Q: The target is a PadR family transcriptional regulator from Actinomycetota: MESLSLAEATCLALVAEHESGVHGWHLVRTLAPDGEIGRIWSLSRPLTYRALDLLEEHALITRDRSSRRHLMRVTTRGRRARDAFIDTPVDHVRDLRTAFLVKCELRRRIGLGPADLAGRQLERLDDHLDALISSDTPEDIVASWRARSAAATREFLREMSSR

The starting design is a 73-residue minibinder: DSEMEREARRAFRELYDSYKDNPDLDPEVLREAERLLELLVEYFRRKGIPPSEEDIEEFIAMLNHRFKQSILL

Modelled complex:
Amino acid sequence: MESLSLAEATCLALVAEHESGVHGWHLVRTLAPDGEIGRIWSLSRPLTYRALDLLEEHALITRDRSSRRHLMRVTTRGRRARDAFIDTPVDHVRDLRTAFLVKCELRRRIGLGPADLAGRQLERLDDHLDALISSDTPEDIVASWRARSAAATREFLREMSSR
Amino acid sequence: DSEMEREARRAFRELYDSYKDNPDLDPEVLREAERLLELLVEYFRRKGIPPSEEDIEEFIAMLNHRFKQSILL
Repeated sequence: MESLSLAEATCLALVAEHESGVHGWHLVRTLAPDGEIGRIWSLSRPLTYRALDLLEEHALITRDRSSRRHLMRVTTRGRRARDAFIDTPVDHVRDLRTAFLVKCELRRRIGLGPADLAGRQLERLDDHLDALISSDTPEDIVASWRARSAAATREFLREMSSR
Repeated sequence: DSEMEREARRAFRELYDSYKDNPDLDPEVLREAERLLELLVEYFRRKGIPPSEEDIEEFIAMLNHRFKQSILL
């Protein structure tokens, strides 16, 4: 995502799910630690509203201020940015458990499967995962732990990509 | 400037200090947390409303969770 933070892009995708509009508090609940996205990667209430303010400033969403509820809708530009976000693999292994899983869940919520993204994710991180796996050595328990975790991650991505 | 803003900074400093010497935590994660604190403070200053105790607790819990996730592969 060229200029959007994970917070901004995630909020954008959640707004885009609601063609007739959505209230900000729905996003707050979804991103709370016990929420459907927040269980993967949570965002506090103030930072959620800040992300929505930034999205509006960049014309990716609109807010109907004529009512008390301030319903939000995605713009055409916003929908394109959402589509690009959920289609783009992450650049770092540490982001697999957060941003990558968020993208997978956002894709599932709009009827897309994970296989295409998982395949591109493997391609993007293949060299990094190989390096971690190849660092396995019996003399260094930390390296061994990380190598085994990377191997499990690669197998998970391979399985997702074959669906 | 507000008393609750100062409380947010104190709570953040406590959390930061408990992780700053952890060799398994990527230093960039700590730098990102510092940026998030300033965004939180700026949000409340722009709205003209100080953060509540709940806002601070929620923010600290969010950061603590992210730090724990970052230590695991």

How does it sit?

A: All structures and binding effects here are predictions, not measurements. The binder's second and third helices gather Leu40, Tyr43, Phe44, Phe59 and Met62 around target Pro46 and Leu47. Binder Arg66 lies against target Trp41, while binder Asp26, Glu42 and Lys47 form salt bridges with target Arg94, Arg50 and Asp53, respectively.

Q: What does the first round, Asp24Lys/Tyr43Phe, do?

A: It is a predicted loss. Binder Tyr43 originally rests on target Pro46, Tyr49 and Arg50, while loop residue Asp24 has no stable partner. The variant cannot be placed reliably, so either the missing hydroxyl or the reversed charge could be responsible.

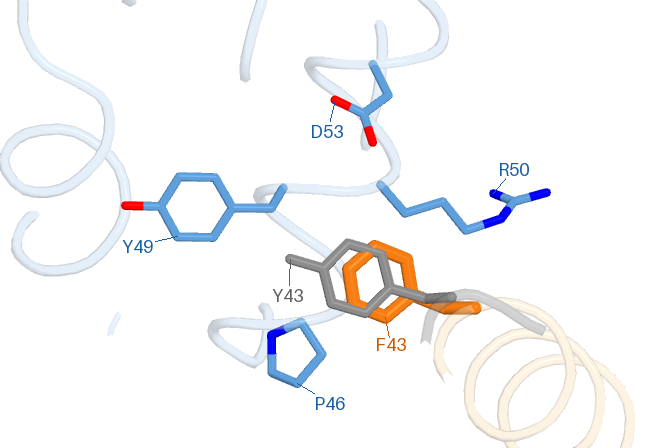
Tyr43Phe beside target Pro46, Tyr49 and Arg50, with the old side chain gray, the new one orange and target residues blue. Dashes in these pictures mark polar contacts in a single prediction; the discussion ignores those that don't recur across predictions.

Q: And Met62Arg/Arg66Asp, in the third helix?

A: That is expected to be a weaker binder than the start, and its position is uncertain. Met62 had covered target Leu43, Ser44 and Leu47, and Arg66 had hydrogen-bonded to the target's Ser42 backbone. Burying a charge and removing a hydrogen-bond donor are both plausible costs.

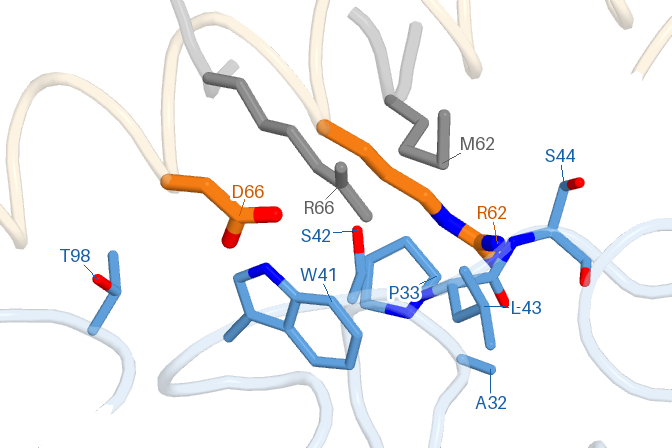
Met62Arg/Arg66Asp laid onto the earlier pose, near target Trp41, Ser42, Leu43 and Ser44.

Q: How about Asp24Ala/Phe44Ile?

A: The pair is computed to be unfavorable, so the starting design stays. Phe44, in the second helix, meets target Pro46, and branched isoleucine may fit proline less well than a flat ring does. No dependable pose emerges, and the effect of Ala24 cannot be separated.

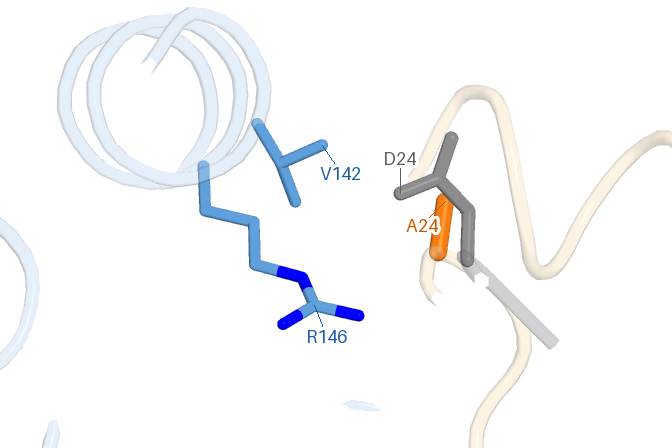
Asp24Ala with target Val142 and Arg146.

Q: What happens with Leu73Gln, at the binder's tail?

A: Predicted binding is about the same, and the change is dropped. Leucine only grazes target Arg97, whereas glutamine settles against it. However, binder Gln69 loses its hydrogen bond to the target's Ile40 backbone, which may cancel any benefit.

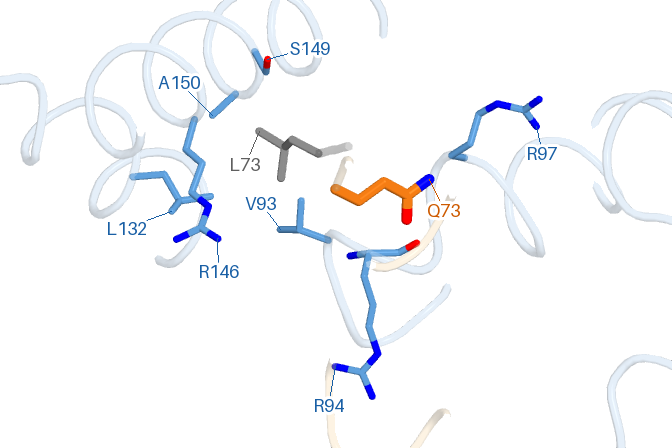
Leu73Gln among target Val93, Arg97 and Ser149.

Q: What about Arg66His/Gln69Asn?

A: This is a predicted gain and becomes the best design so far. In the third helix, His66 keeps arginine's contacts with target Trp41 and the Ser42 backbone and adds a hydrogen bond to Trp41. The shorter Asn69 gives up the bond to target Ile40 and only brushes Arg97. Binder Leu40 also reaches target Leu47. A compact polar ring may suit this target loop, though neither change is tested alone.

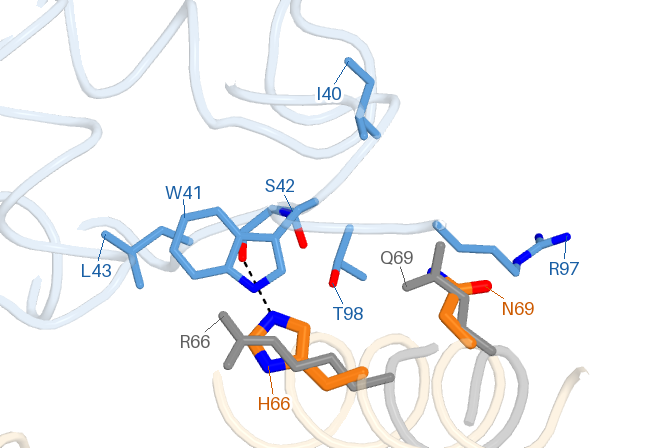
Arg66His/Gln69Asn with target Ile40, Trp41, Ser42 and Arg97.

Q: From that design, how does Phe44Met fare?

A: It is expected to be a much weaker binder, with no trustworthy placement. This time the loss of the ring against target Pro46 is isolated. Together with the isoleucine variant, it suggests that the proline favors an aromatic face over a merely hydrophobic neighbor.

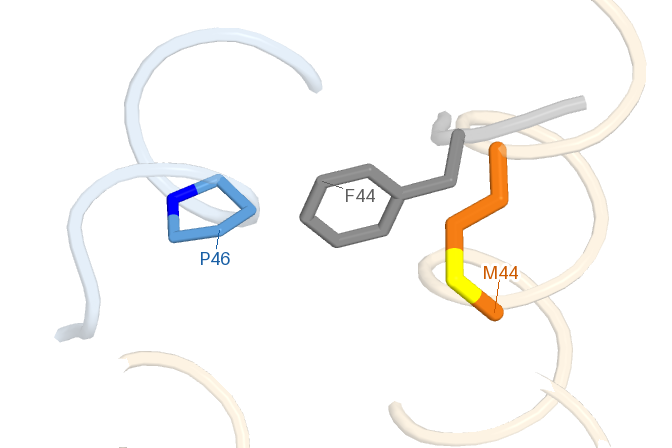
Phe44Met laid onto the earlier pose, beside target Pro46.

Q: And Leu36Val/Arg46Asp, in the second helix?

A: They bring a large predicted loss. Beforehand, Leu36 touches target Leu47, and Arg46 pairs with target Glu57 despite lying near the positive Arg50. Valine may be too short, and aspartate could repel Glu57, but the variant's pose is too uncertain to tell.

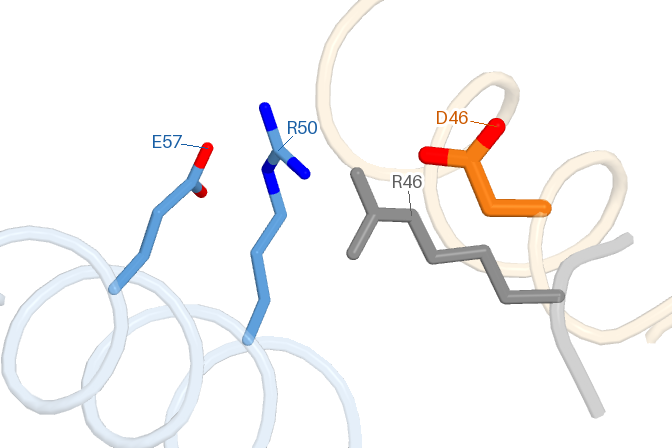
Arg46Asp with target Arg50 and Glu57.

Q: What comes of Met62Glu/Leu73Glu?

A: That combination is computed to be strongly unfavorable, leaving no clear binding arrangement. In the best design so far, Met62 lies against target Leu43, Ser44 and Leu47, and Leu73 against target Val93 and Ser149. Carboxylates would probably shed water there with little compensation. Both charged replacements for Met62 accompany losses, though each comes with another change.

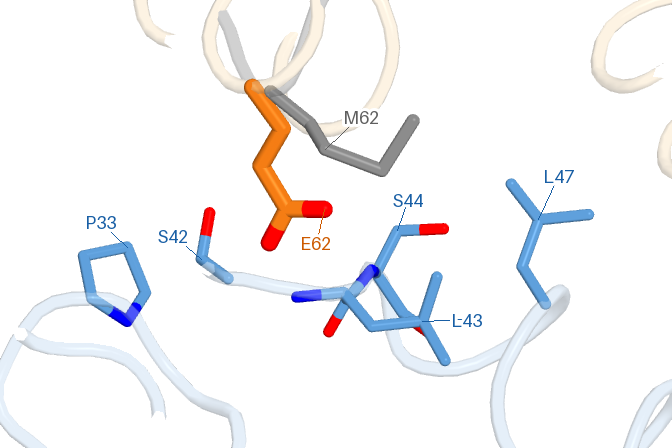
Met62Glu laid onto the earlier pose, near target Leu43, Ser44 and Leu47.

Q: How does Asp26Gly/Leu73Phe compare?

A: It is a large predicted loss, again without a reliable pose. Glycine removes the loop side chain that pairs with target Arg94, while phenylalanine may crowd the tail's site by target Val93 and Ser149. Either could contribute.

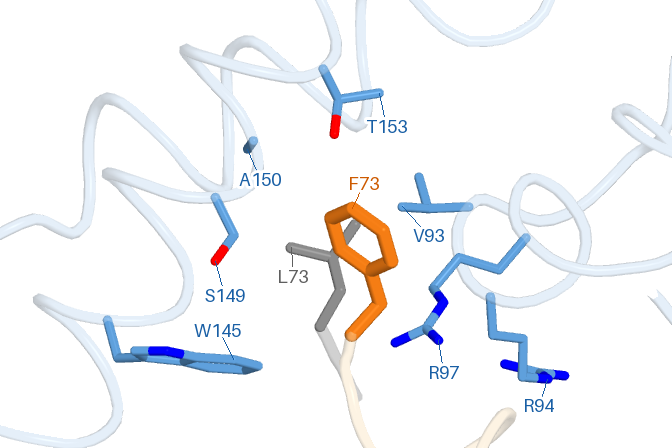
Leu73Phe among target Val93, Trp145 and Ser149.

Q: And Lys68Glu/Leu72Ala?

A: The result is expected to be a weaker binder. Lys68, in the third helix, has no lasting contact, but Leu72 in the tail leans on target Arg97. Alanine may sacrifice that packing, although the variant cannot be positioned well enough to confirm it.

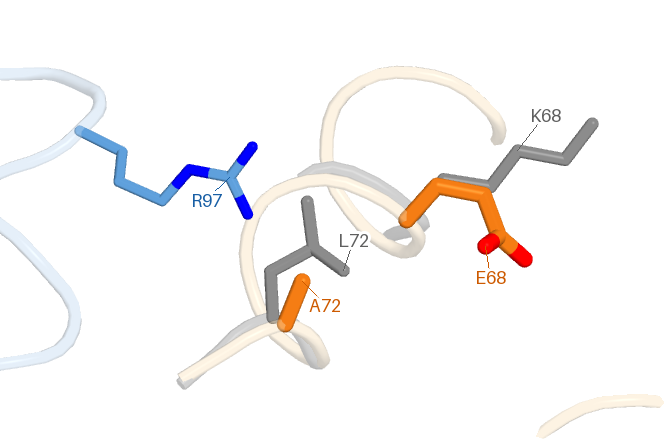
Lys68Glu/Leu72Ala with target Arg97.

Q: What does Leu36Tyr do?

A: It gives a large predicted gain and is carried forward. Both side chains reach from the second helix to target Leu47, so the contacts alone do not explain the difference. A broader ring may cover that leucine more fully, which would fit the loss in the round containing the smaller valine.

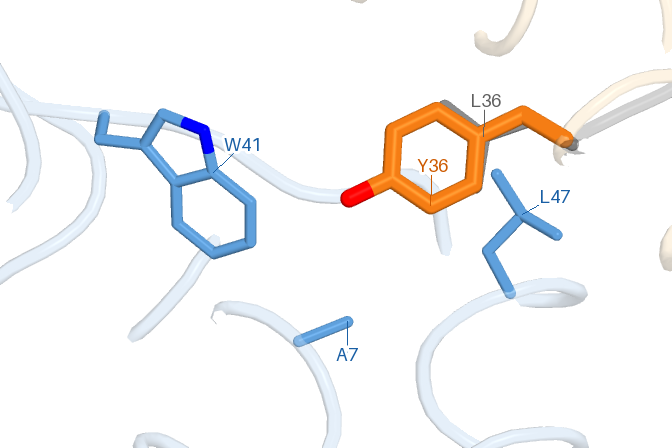
Leu36Tyr near target Ala7, Trp41 and Leu47.

Q: What about Leu39Gln, a turn along that helix?

A: It is computed to be favorable and is kept. Glutamine preserves leucine's packing against target Arg50 and adds a hydrogen bond, plausibly because its amide oxygen suits arginine's charged tip. Other contacts shift too: binder Lys47 regains its salt bridge with target Asp53, while binder Asp24 loses one it had acquired with target Arg146.

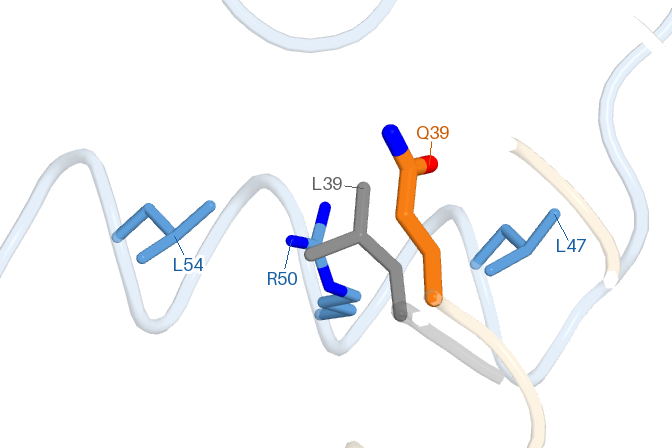
Leu39Gln with target Leu47, Arg50 and Leu54.

Q: How does Glu28Tyr/Glu58Asp turn out?

A: This is expected to be a stronger binder, and both changes stay. Tyr28, in the second helix, lies against target Arg94 as glutamate did. In the third helix, Asp58 trades a salt bridge with target Arg45 for a hydrogen bond to its backbone and contact with Ser44. Binder His65 reaches target Pro33, though Gln39 loses its hydrogen bond. The shorter acid may suit the start of that target helix, but the credit cannot be divided.

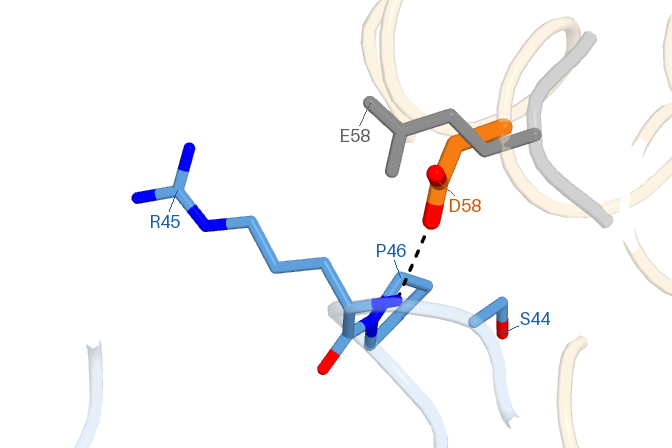
Glu58Asp beside target Ser44, Arg45 and Pro46.

Q: And Asp24Leu, in the binder's loop?

A: It is a predicted gain, making a new best design so far. Aspartate has no steady partner at this stage, whereas leucine nestles against target Val142 and Trp145. Neighboring binder Pro23 also meets Val142, and its backbone hydrogen-bonds to target Arg146. Leucine seems to reach a hydrophobic patch that lysine and alanine, seen only in paired changes, would suit less well.

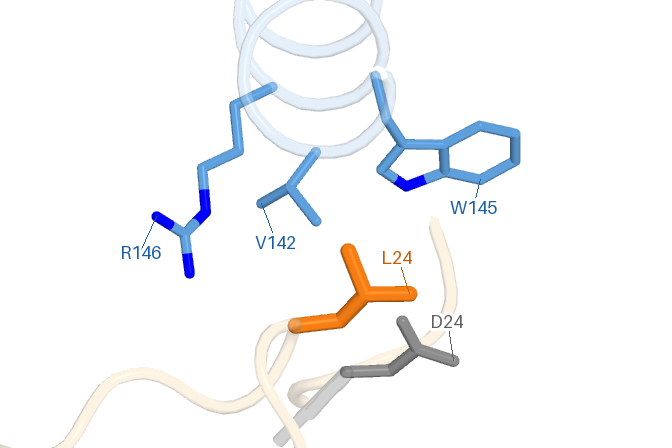
Asp24Leu with target Val142, Trp145 and Arg146.

Q: What is the effect of Lys47Leu?

A: It is computed to be roughly neutral, so lysine stays. This second-helix position loses its salt bridge with target Asp53, and leucine finds no replacement contact. That bridge apparently adds little, perhaps because water competes for both charges.

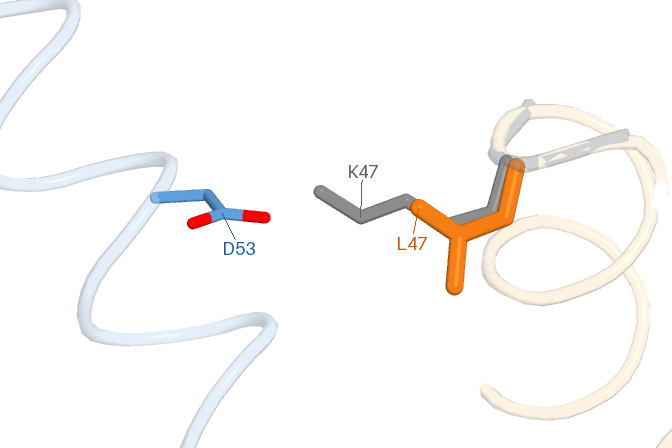
Lys47Leu beside target Asp53.

Q: How about Leu25Ala/Asp26Gly?

A: The pair is a predicted loss. Leu25 only skims target Arg146 and Asp26 only skims target Arg94; afterward, Ala25 has no regular partner and Gly26 lightly touches Arg146. Such faint contacts explain little, but smaller residues might loosen the loop that presents Leu24.

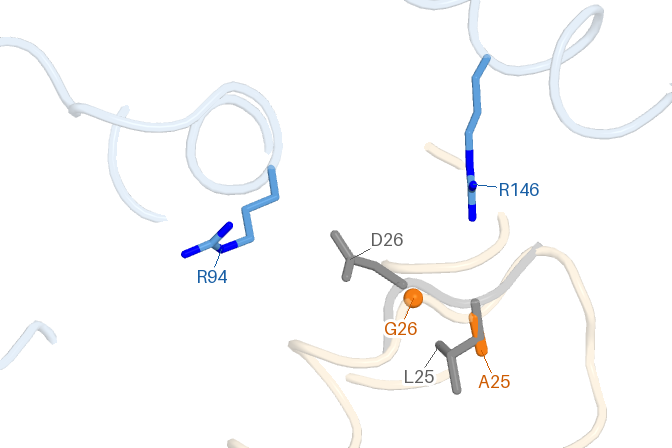
Leu25Ala/Asp26Gly with target Arg94 and Arg146.

Q: And His66Ile?

A: That change is computed to be unfavorable. Isoleucine still rests on target Trp41 but cannot hydrogen-bond to the Ser42 backbone, as histidine and arginine both do. Binder His65 also loses its bond to Ser42. New contacts elsewhere, including a salt bridge from binder Asp26 to target Arg94, apparently do not compensate.

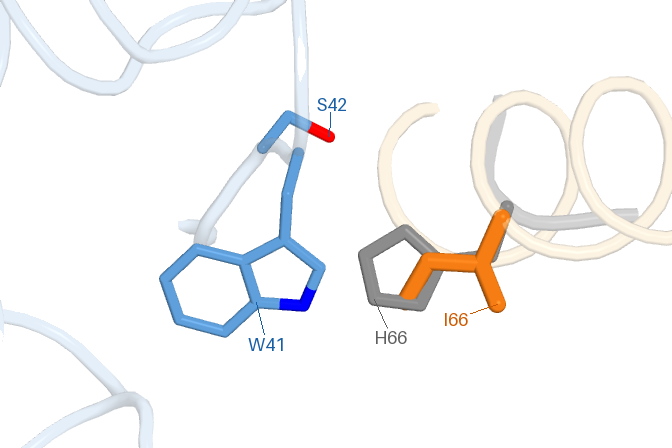
His66Ile beside target Trp41 and Ser42.

Q: Which design comes out best overall?

A: The one carrying Asp24Leu/Glu28Tyr/Leu36Tyr/Leu39Gln/Glu58Asp/Arg66His/Gln69Asn: DSEMEREARRAFRELYDSYKDNPLLDPYVLREAERYLEQLVEYFRRKGIPPSEEDIEDFIAMLNHHFKNSILL

It is expected to be a much stronger binder than the start. Its interface is modelled with confidence and includes hydrogen bonds from binder Gln39 to target Arg50 and from binder Asn69 to target Arg97.

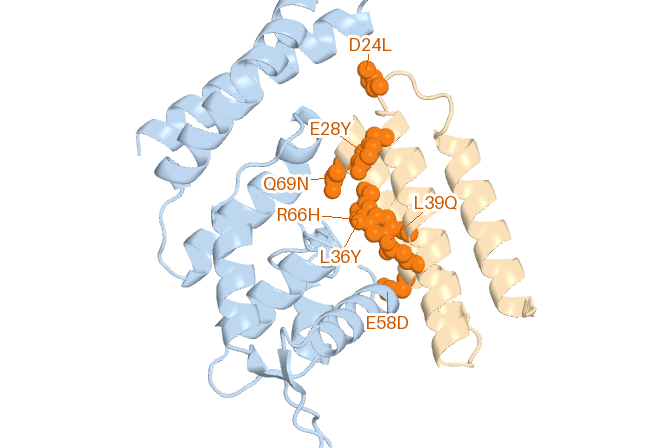
The whole final complex, with the target pale blue, the binder pale orange and side chains that differ from the start as orange spheres.

Q: So what does this target want from a binder?

A: The predictions favor an aromatic, hydrophobic core around target Pro46 and Leu47. Single changes support binder Tyr36 and Phe44, while the case for Tyr43 and Met62 rests on paired changes. Around that core, they favor Leu24 against target Val142 and Trp145, Gln39 offering an amide to target Arg50, and His66 combining packing on target Trp41 with a hydrogen bond to the Ser42 backbone. Binder Tyr28 and Asp58 are favored together, while Lys47's salt bridge appears dispensable.

They argue against replacing the ring at binder position 44 or removing hydrogen bonding at 66. Less certainly, they disfavor charge at 62, acids at 46 or 73, and trimming the side chains at 25, 26, 36 or 72.